Engineer: The starting design is a 71-residue minibinder against a CBS domain-containing protein from Bacillota.

The target sequence is: MPPVRKVLDLTLPLEACPAVRAEDTLQEAVAVLRAGTGRGQTALLVVDEAGQPVGILTLELVLHAFEPDFVETSTWKLPVFWSTFFDDKCREQVRRKVRDVMQPLETVAALEARDPLPKALHAMASSGLPLLPVVRDGRVIGVLRINELIEAIGKAIG

The starting binder is: SKSPTDEAIQAYIDYIEFLAEFFGLDFDEDEIKELMKENGLDPDEDLTEEELIEFAKKAFSAFIKMIKKLI

The two are predicted to dock like this:
């Protein structure tokens, strides 16, 4: 009797999603990511002042924000004050706004609530994102996370 | 005994150690050097400035991969 499960059946509703505001700093976003790290959370939903979803912030996006920009000539050729260079990079990045680092939601292929799970698996594999927004009637109602999808597929096979 | 590239590599290792702590990982300098070596990067090797740039890019990629595995 395993029913044919749909994306909606695994959707985490917006009020239950770990989220950050677009105007939060990266420092604040990392604190939220760290709180969920032991549970395999590698991405956050980004919301605006009205609480509406506007983006996705992944651990990988945050990590790449801290990657130094290795300009070939001018910065690397100056007197070697590397600790100051990296300290300045860090101070700059921790104060950046989430909106400036996030993947905007309009660039993300959303799932429909009625989509079958094989379609969702393909979409997540294609995007490389650990979560995707779920829409119903033109509105984002929640997210589907890769961990819940993999767990559900594992139970259906087993 | 310290060349300019040795100082840059050490400062970069210190930066990666800081980032690890910032993301909640207990990851010391020796572990960072071992991560580099596992990825074909010798932090004790004499490098030109051009080689240092490539070293740093590859080391950061290895660090990202390591963090993704720990989560």
């Amino acid at each position: 009797m395993p029913p044919v499960r749909k994306v909606l059946d695994l959707t985490l509703p917006l009020e239950a999603c770990p989220a950050v505001r677009a105007e939060d700093t990266l420092q604040e976003a990392v604190a939220v990511l760290r709180a969920g790290t032991g549970r395999g959370q590698t991405a956050l939903l980004v919301v605006d002042e009205a609480g509406q979803p506007v983006g996705i912030l992944t651990l990988e996006l945050v990590l790449h924000a801290f990657e130094p920009d290795f300009v070939e000539t001018s910065t690397w050729k100056l007197p070697v004050f590397w600790s100051t260079f990296f300290d300045d990079k860090c101070r700059e990045q921790v104060r950046r706004k989430v909106r400036d680092v996030m993947q905007p939601l309009e660039t993300v292929a959303a799932l429909e609530a009625r989509d079958p799970l094989p379609k969702a698996l393909h979409a997540m594999a294609s995007s490389g994102l650990p979560l995707l927004p779920v829409v119903r009637d033109g509105r984002v109602i929640g997210v589907l996370r890769i961990n819940e999808l993999i767990e559900a597929i594992g139970k259906a096979i087993g | 005994s310290k060349s300019p590239t040795d100082e840059a590599i050490q400062a970069y290792i210190d930066y990666i150690e800081f980032l690890a702590e910032f993301f909640g990982l207990d990851f010391d300098e020796d572990e960072i050097k071992e991560l580099m070596k596992e990825n074909g990067l010798d932090p004790d090797e004499d490098l030109t400035e051009e080689e240092l740039i490539e070293f740093a890019k590859k080391a950061f990629s290895a660090f990202i991969k390591m963090i993704k595995k720990l989560i």

How does it sit?

Analyst: Its first and third helices lie against a largely hydrophobic surface that includes the target's Leu59, Leu63, Phe66, Phe70, Trp82 and Phe86. All the structures and binding outcomes here come from computation rather than measurement.

Engineer: I'm thinking about I53E. The binder's Ile53 packs against the target's Phe70 and Trp76. Is it worth it?

Analyst: Probably not; binding is predicted to fall, so the starting design stays. Glu53 finds no stable partner, and the binder's Tyr12 and Lys57 also lose Phe70. In this setting, glutamate seems to give up hydrophobic packing for little in return.

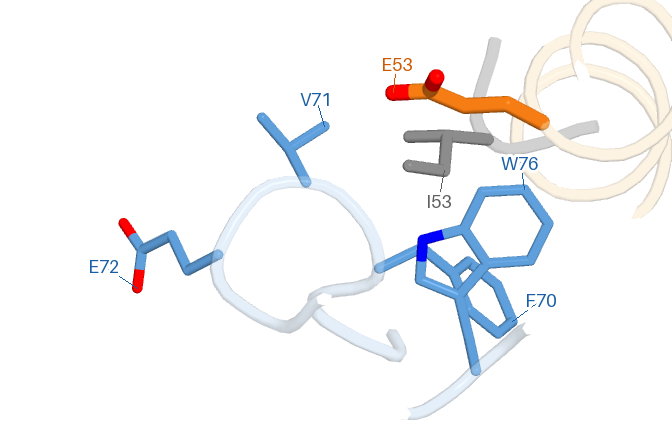
I53E near the target's Phe70 and Trp76, with the old side chain gray, the new one orange and target residues blue. In every panel, a dashed line is a polar contact in that particular model; a bond that most other predictions lack is treated as absent in the text.

Engineer: The binder's Lys57 rests on the target's Phe70. What does K57R do to affinity?

Analyst: Nothing meaningful; predicted affinity holds steady, and lysine stays. Arg57 only grazes the target's Glu67, apparently without forming a useful charge pair.

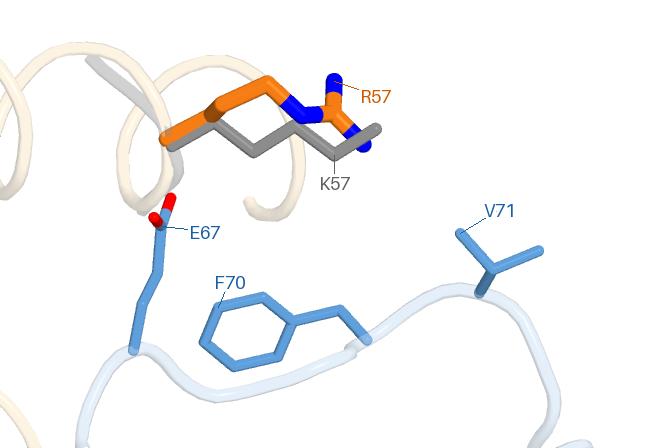
K57R near the target's Glu67 and Phe70.

Engineer: The binder's Glu49 forms a salt bridge with the target's Lys77, and its Ala56 touches Phe70. Would E49Q+A56M make it better?

Analyst: Probably, yes; predicted binding improves, making this the best design so far. Gln49 gives up the bridge and just brushes the target's Trp76, while Met56 reaches Phe70, Trp82 and Phe86. Flexible methionine plausibly fills space among those rings, though neither mutation is tried alone.

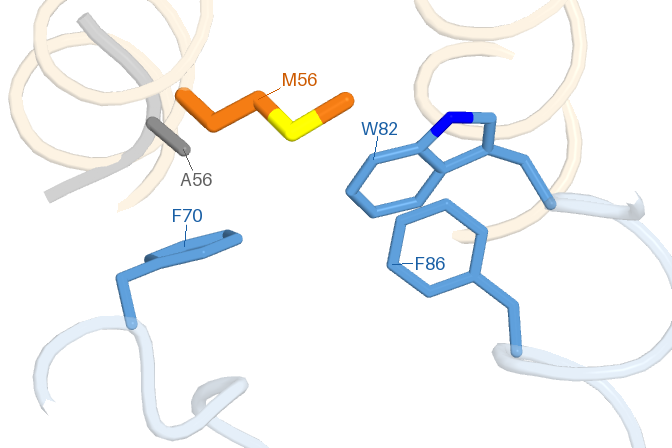
A56M among the target's Phe70, Trp82 and Phe86.

Engineer: Any binding benefit from adding L52I+I64K+K68L? The binder's Leu52 skims the target's Trp82, Ile64 meets Leu63 and His64, and Lys68 pairs with Glu60.

Analyst: Yes, a predicted benefit, and all three carry forward. Ile52 settles against Trp82. Lys64 keeps Leu63 and forms a salt bridge with the target's Glu67, while Leu68 covers Leu59, Glu60 and Leu63. Moving the positive charge may free position 68 for hydrophobic packing, but the credit is shared.

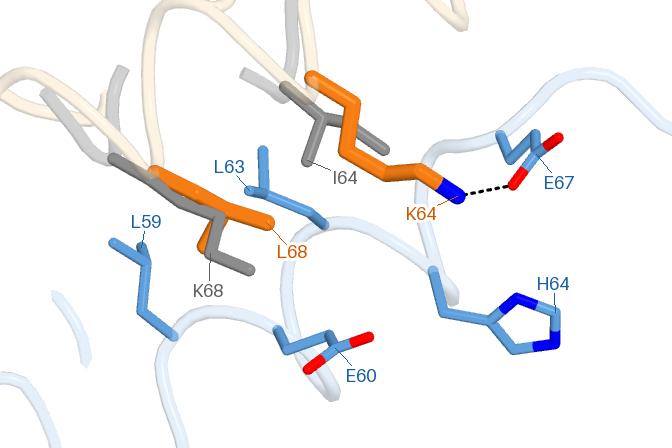
I64K+K68L beside the target's Leu59, Glu60, Leu63 and Glu67.

Engineer: The binder's Phe60 lies against the target's Phe66, Glu67 and Pro68. Can you tell me whether F60H damages the interface?

Analyst: Yes, predicted binding suffers, so phenylalanine stays. His60 retains only Pro68, and the binder's Lys64 slips off Leu63. The smaller, more polar ring probably covers this patch less well.

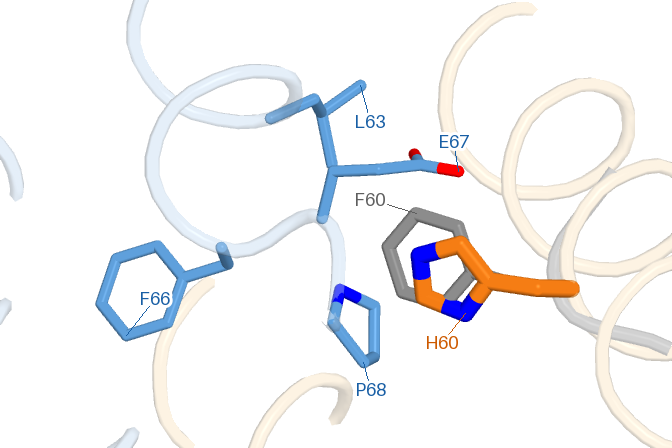
F60H beside the target's Phe66, Glu67 and Pro68.

Engineer: Tell me what Y15R does to affinity. The binder's Tyr15 hydrogen-bonds to the backbone of the target's Phe66 and packs against Phe66, Phe86 and Cys90.

Analyst: It lowers predicted affinity sharply and is dropped. Arg15 keeps Phe86 and gains a salt bridge with the target's Asp87, but loses Phe66 and Cys90. A charge pair seems a poor substitute for a nestled ring with an anchored hydroxyl.

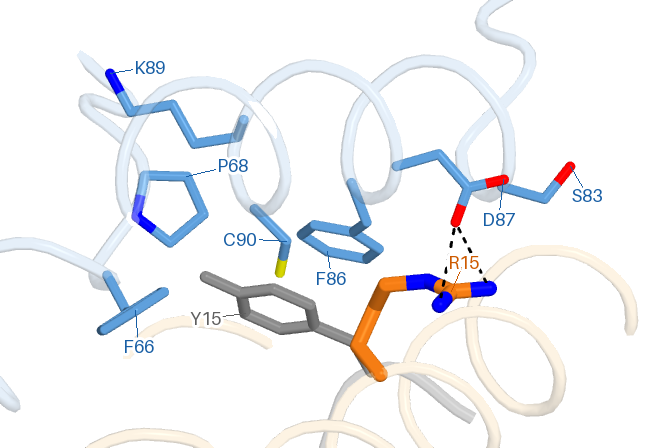
Y15R near the target's Phe66, Phe86, Asp87 and Cys90.

Engineer: The binder's Phe18 touches the target's Cys90, and Phe22 sits among Gln27, Val30, Phe66 and Val94. Is F18Y+F22Y worth it?

Analyst: Probably not; binding is predicted to fall steeply, so neither is kept. Tyr18 still meets Cys90, but Tyr22 loses both valines. A hydroxyl may be unwelcome in that greasy pocket, although the mutation at 18 could contribute.

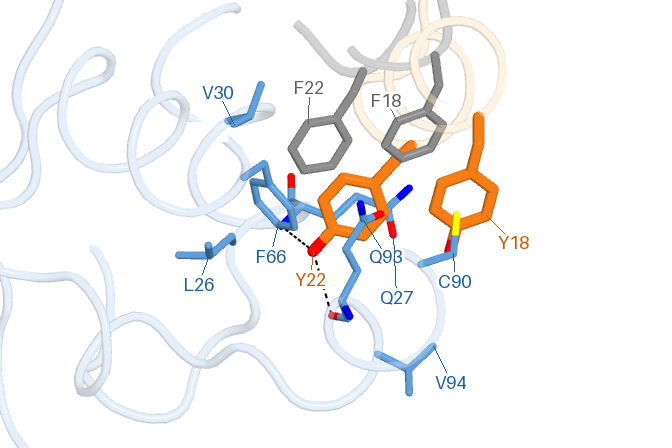
F18Y+F22Y near the target's Gln27, Val30, Phe66, Cys90 and Val94.

Engineer: What does A8I+F18L+F22W do to affinity? It changes the same phenylalanines, plus the binder's Ala8, which touches the target's Trp82.

Analyst: It greatly lowers predicted affinity, and the mutant is set aside. Leu18 loses Cys90, while Trp22 keeps the pocket contacts and adds a backbone hydrogen bond to the target's Arg34. Ile8 meets Trp82, but the binder's Ile52 and Met56 lose it. Crowding at position 8 is one possible cause.

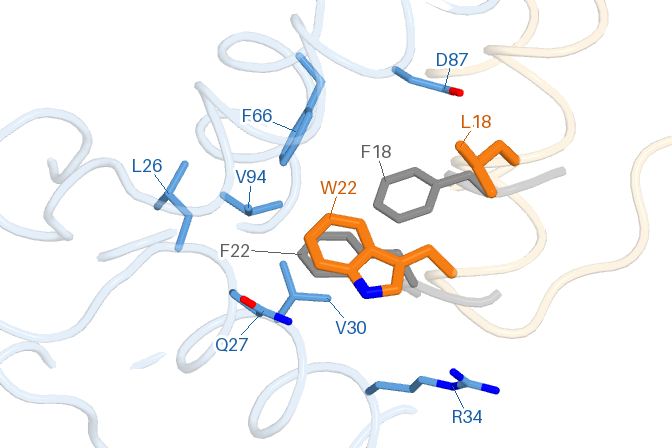
F18L+F22W near the target's Gln27, Val30, Arg34, Phe66 and Val94.

Engineer: Would F22L+L25V+I71F make the binder better? Its Phe22 occupies that pocket, Leu25 has no lasting target contact, and Ile71 meets the target's Thr37, Thr42 and Leu59.

Analyst: Probably not; predicted binding looks unchanged, so the best design so far stands. Leu22 keeps Val30 and Phe66, and its backbone bonds to Arg34. Val25 stays clear of the target, and Phe71 meets Leu33, Arg34 and Leu59. Either leucine suffices at 22 or the other mutations offset a loss.

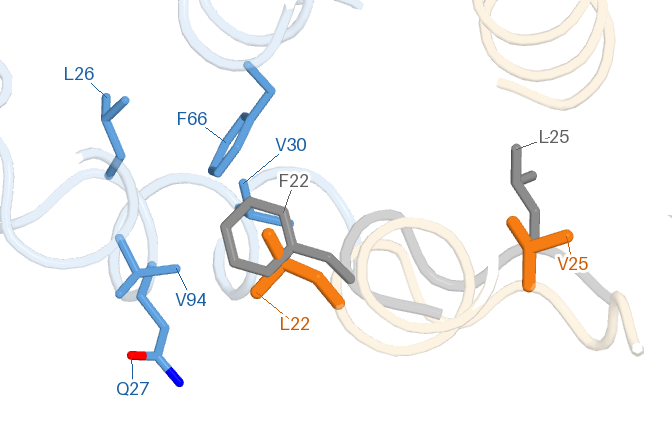
F22L+L25V near the target's Val30, Phe66 and Val94.

Engineer: Any binding benefit from A11E+Y12N+F23W? The binder's Ala11 contacts the target's Trp82, Ser83 and Phe86, Tyr12 contacts Phe86, and Phe23 sits among Val30, Leu59, Val62 and Leu63.

Analyst: None. It's a large predicted liability and is discarded. Trp23 keeps its neighbours, and Glu11 hydrogen-bonds to Ser83's backbone. However, positions 11, 12 and 56 all lose Phe86, and 52 and 56 lose Trp82. The polar replacements may disrupt this aromatic cluster, though tryptophan's bulk could also matter.

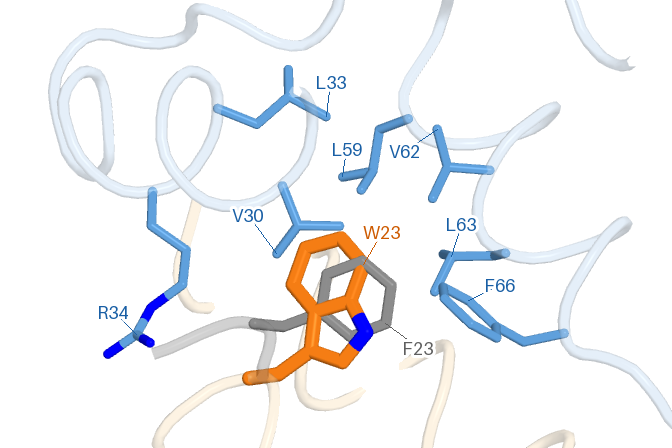
F23W among the target's Val30, Leu59, Val62 and Leu63.

Engineer: Does F18A+Q49N+L68A damage the interface? The binder's Phe18 touches the target's Cys90, Gln49 grazes Leu78 and Val80, and Leu68 covers Leu59, Glu60 and Leu63.

Analyst: Yes, binding is expected to suffer, so none is kept. All three shorter side chains lose steady contact with the target. Lost hydrophobic packing at 18 and 68 is the likeliest explanation.

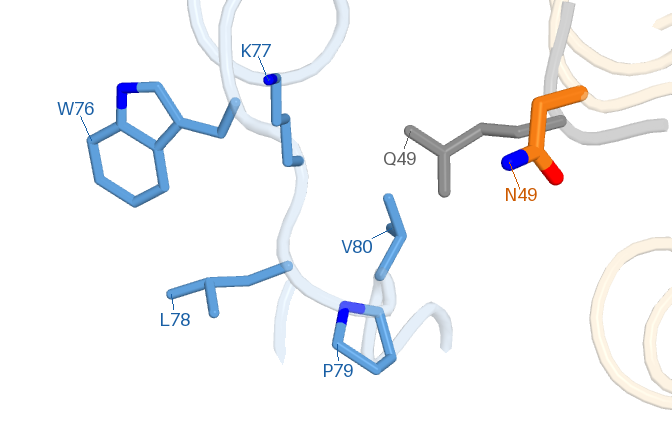
Q49N near the target's Leu78 and Val80.

Engineer: Tell me what K57W does to affinity, with the binder's Lys57 still resting on the target's Phe70.

Analyst: It lowers predicted affinity, so lysine remains. Trp57 also packs against Phe70, and the contacts don't explain the drop.

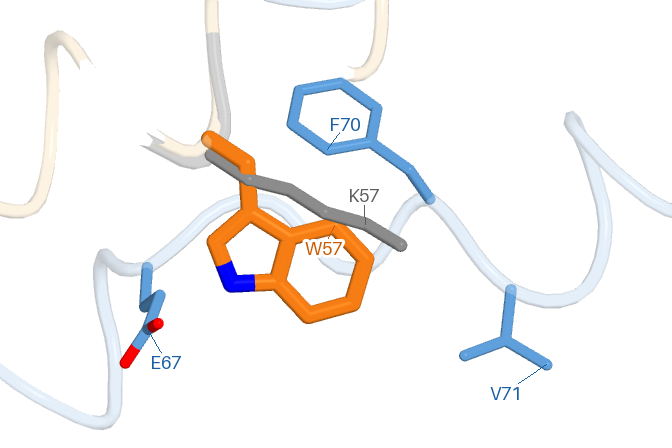
K57W beside the target's Phe70.

Engineer: I'm considering Y15W+F60Y+I67L. The binder's Tyr15 has its backbone-directed hydrogen bond to the target's Phe66, Phe60 spans Phe66 to Pro68, and Ile67 touches Leu59 and Leu63. Is it worth it?

Analyst: Probably not; a large fall in binding is predicted, and the mutant is dropped. Trp15 meets Pro68 and Phe86 but loses the hydrogen bond. Tyr60 bonds to Leu63's backbone yet leaves Phe66 and Pro68, and Leu67 loses Leu59. Both new rings abandon Phe66, which may be the main cost.

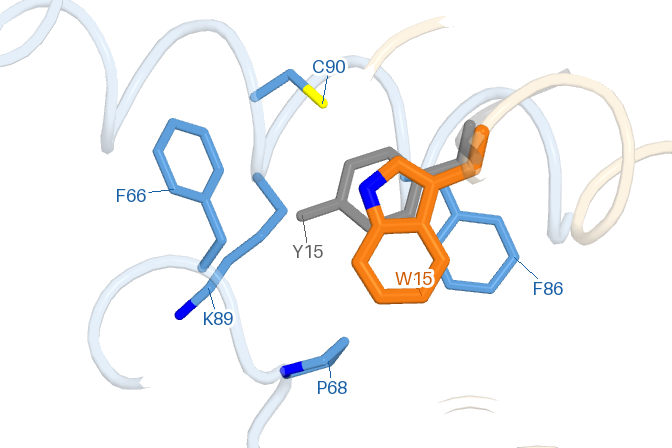
Y15W near the target's Phe66, Pro68 and Phe86.

Engineer: In the best design so far, the binder's Ile53 touches the target's Phe70. What does I53E do to affinity here?

Analyst: It raises predicted affinity and is carried forward. Glu53 keeps Phe70 and hydrogen-bonds to the target's Thr73 and Ser74. This same mutation is unfavourable in the starting design. The changes since then, including Ile52 and Met56 nearby, may position its carboxylate within reach of those hydroxyls.

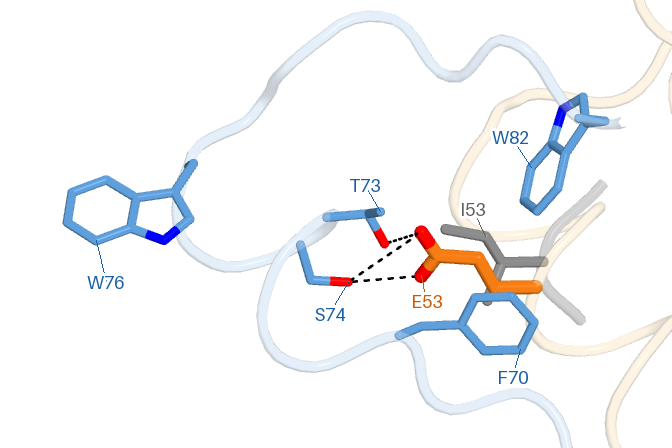
I53E beside the target's Phe70, Thr73 and Ser74.

Engineer: The binder's Ala8 sits against the target's Trp82. Would A8D make it better?

Analyst: Probably not; predicted binding looks far worse, so alanine stays. Asp8 still touches Trp82, but the binder's Ile52 loses that ring, Tyr15 loses its packing on Phe66, and Glu53 loses Ser74. A larger, charged group here probably unsettles the surrounding fit.

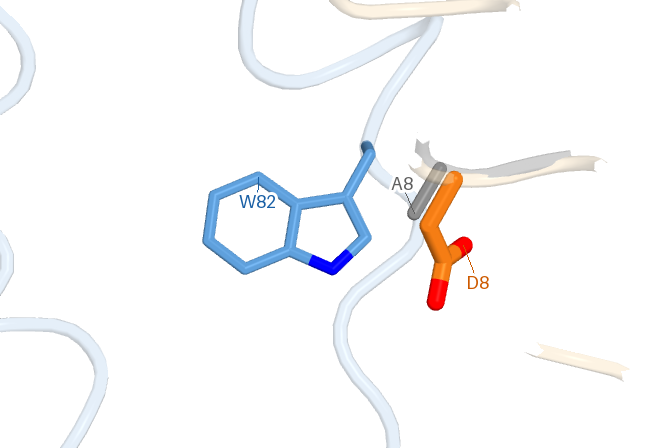
A8D beside the target's Trp82.

Engineer: Any binding benefit from I52F+M66E? The binder's Ile52 packs against the target's Trp82, and its Met66 makes no consistent target contact.

Analyst: None. It's a predicted liability and isn't kept. Phe52 meets Trp82, and Glu66 stays off the target. The binder's Met56 loses Trp82, and Glu53 loses its hydrogen bonds. The ring may crowd its neighbours, though an indirect effect from Glu66 is possible.

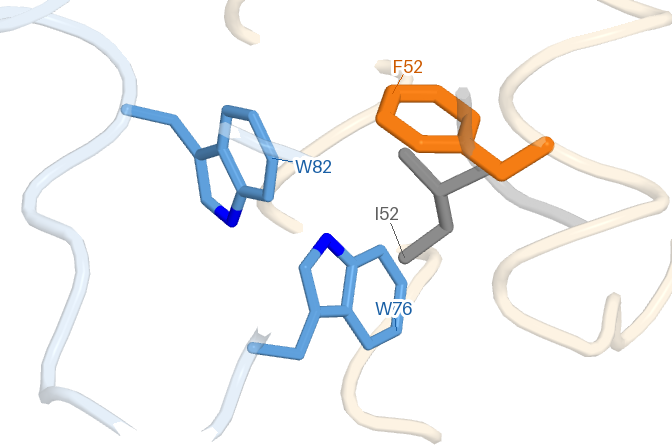
I52F near the target's Trp76 and Trp82.

Engineer: With Glu53 in place, does K57R damage the interface? The binder's Lys57 still lies on the target's Phe70.

Analyst: No, predicted binding holds, and with no gain lysine stays. Arg57 also lies on Phe70, suggesting that either long, flexible side chain serves.

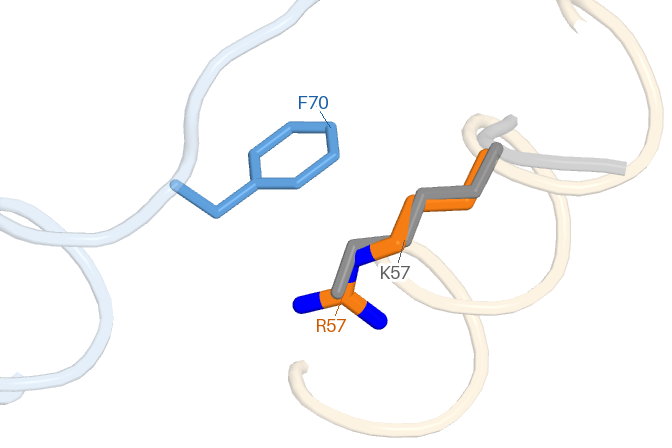
K57R beside the target's Phe70.

Engineer: Tell me what E53L does to affinity. The binder's Glu53 touches the target's Phe70 and bonds to Thr73 and Ser74.

Analyst: It lowers predicted affinity, so glutamate remains. Leu53 packs against Phe70 and Trp82 but cannot make those hydrogen bonds, which appear to be worth more than the extra packing.

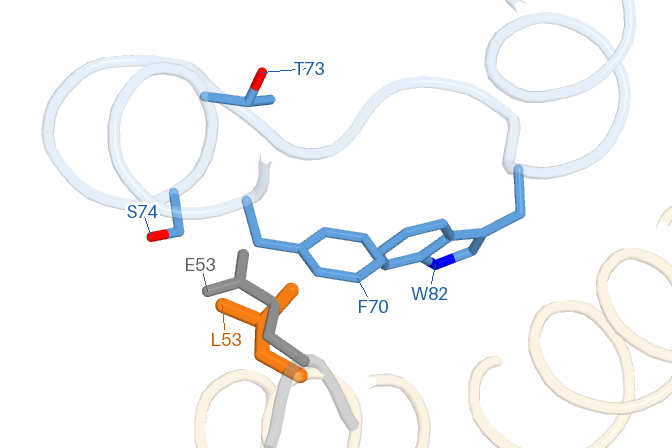
E53L near the target's Phe70, Thr73, Ser74 and Trp82.

Engineer: Which design comes out best overall?

Analyst: The one carrying E49Q+L52I+I53E+A56M+I64K+K68L. It is predicted to bind far better than the start, with a confidently modelled interface.

Its sequence is: SKSPTDEAIQAYIDYIEFLAEFFGLDFDEDEIKELMKENGLDPDEDLTQEEIEEFMKKAFSAFKKMILKLI

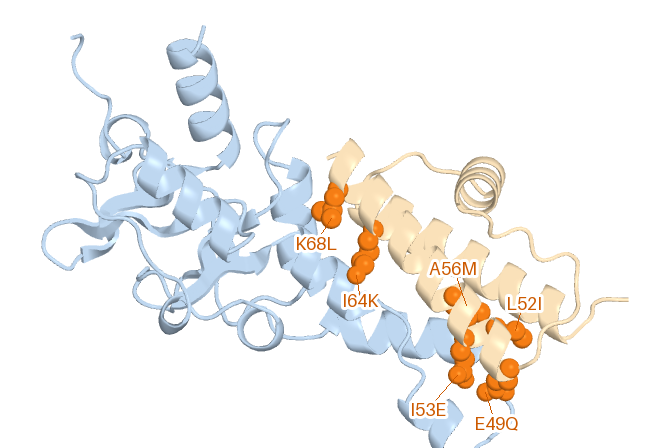
The whole final complex, with the target pale blue, the binder pale orange and side chains that differ from the start as orange spheres.

Engineer: So what does this target want from a binder?

Analyst: The predictions favor a hydrophobic core built around the target's Phe66, with the binder's Tyr15 supplying a ring and a hydrogen bond, and Phe60 alongside. Phe18, Phe22 and Phe23 extend that core, though leucine at 22 is tolerated in one combination. Around the target's Trp82 and Phe86, they favor small alanines at binder positions 8 and 11, with Ile52 and Met56 filling in. The binder's Ile67 and Leu68 cover the target's Leu59 and Leu63. Several of these preferences rest on grouped mutations.

Polar groups are favored where they have partners: the binder's Lys64 with the target's Glu67, and Glu53 with Thr73 and Ser74, given suitable neighbours. Position 57 takes lysine or arginine.

The predictions argue against charge at binder positions 8 and 15, histidine at 60 and tryptophan at 57. Less certainly, they also discourage extra bulk near Trp82, added hydroxyls at 18 and 22, and trimming 18 and 68 to alanine.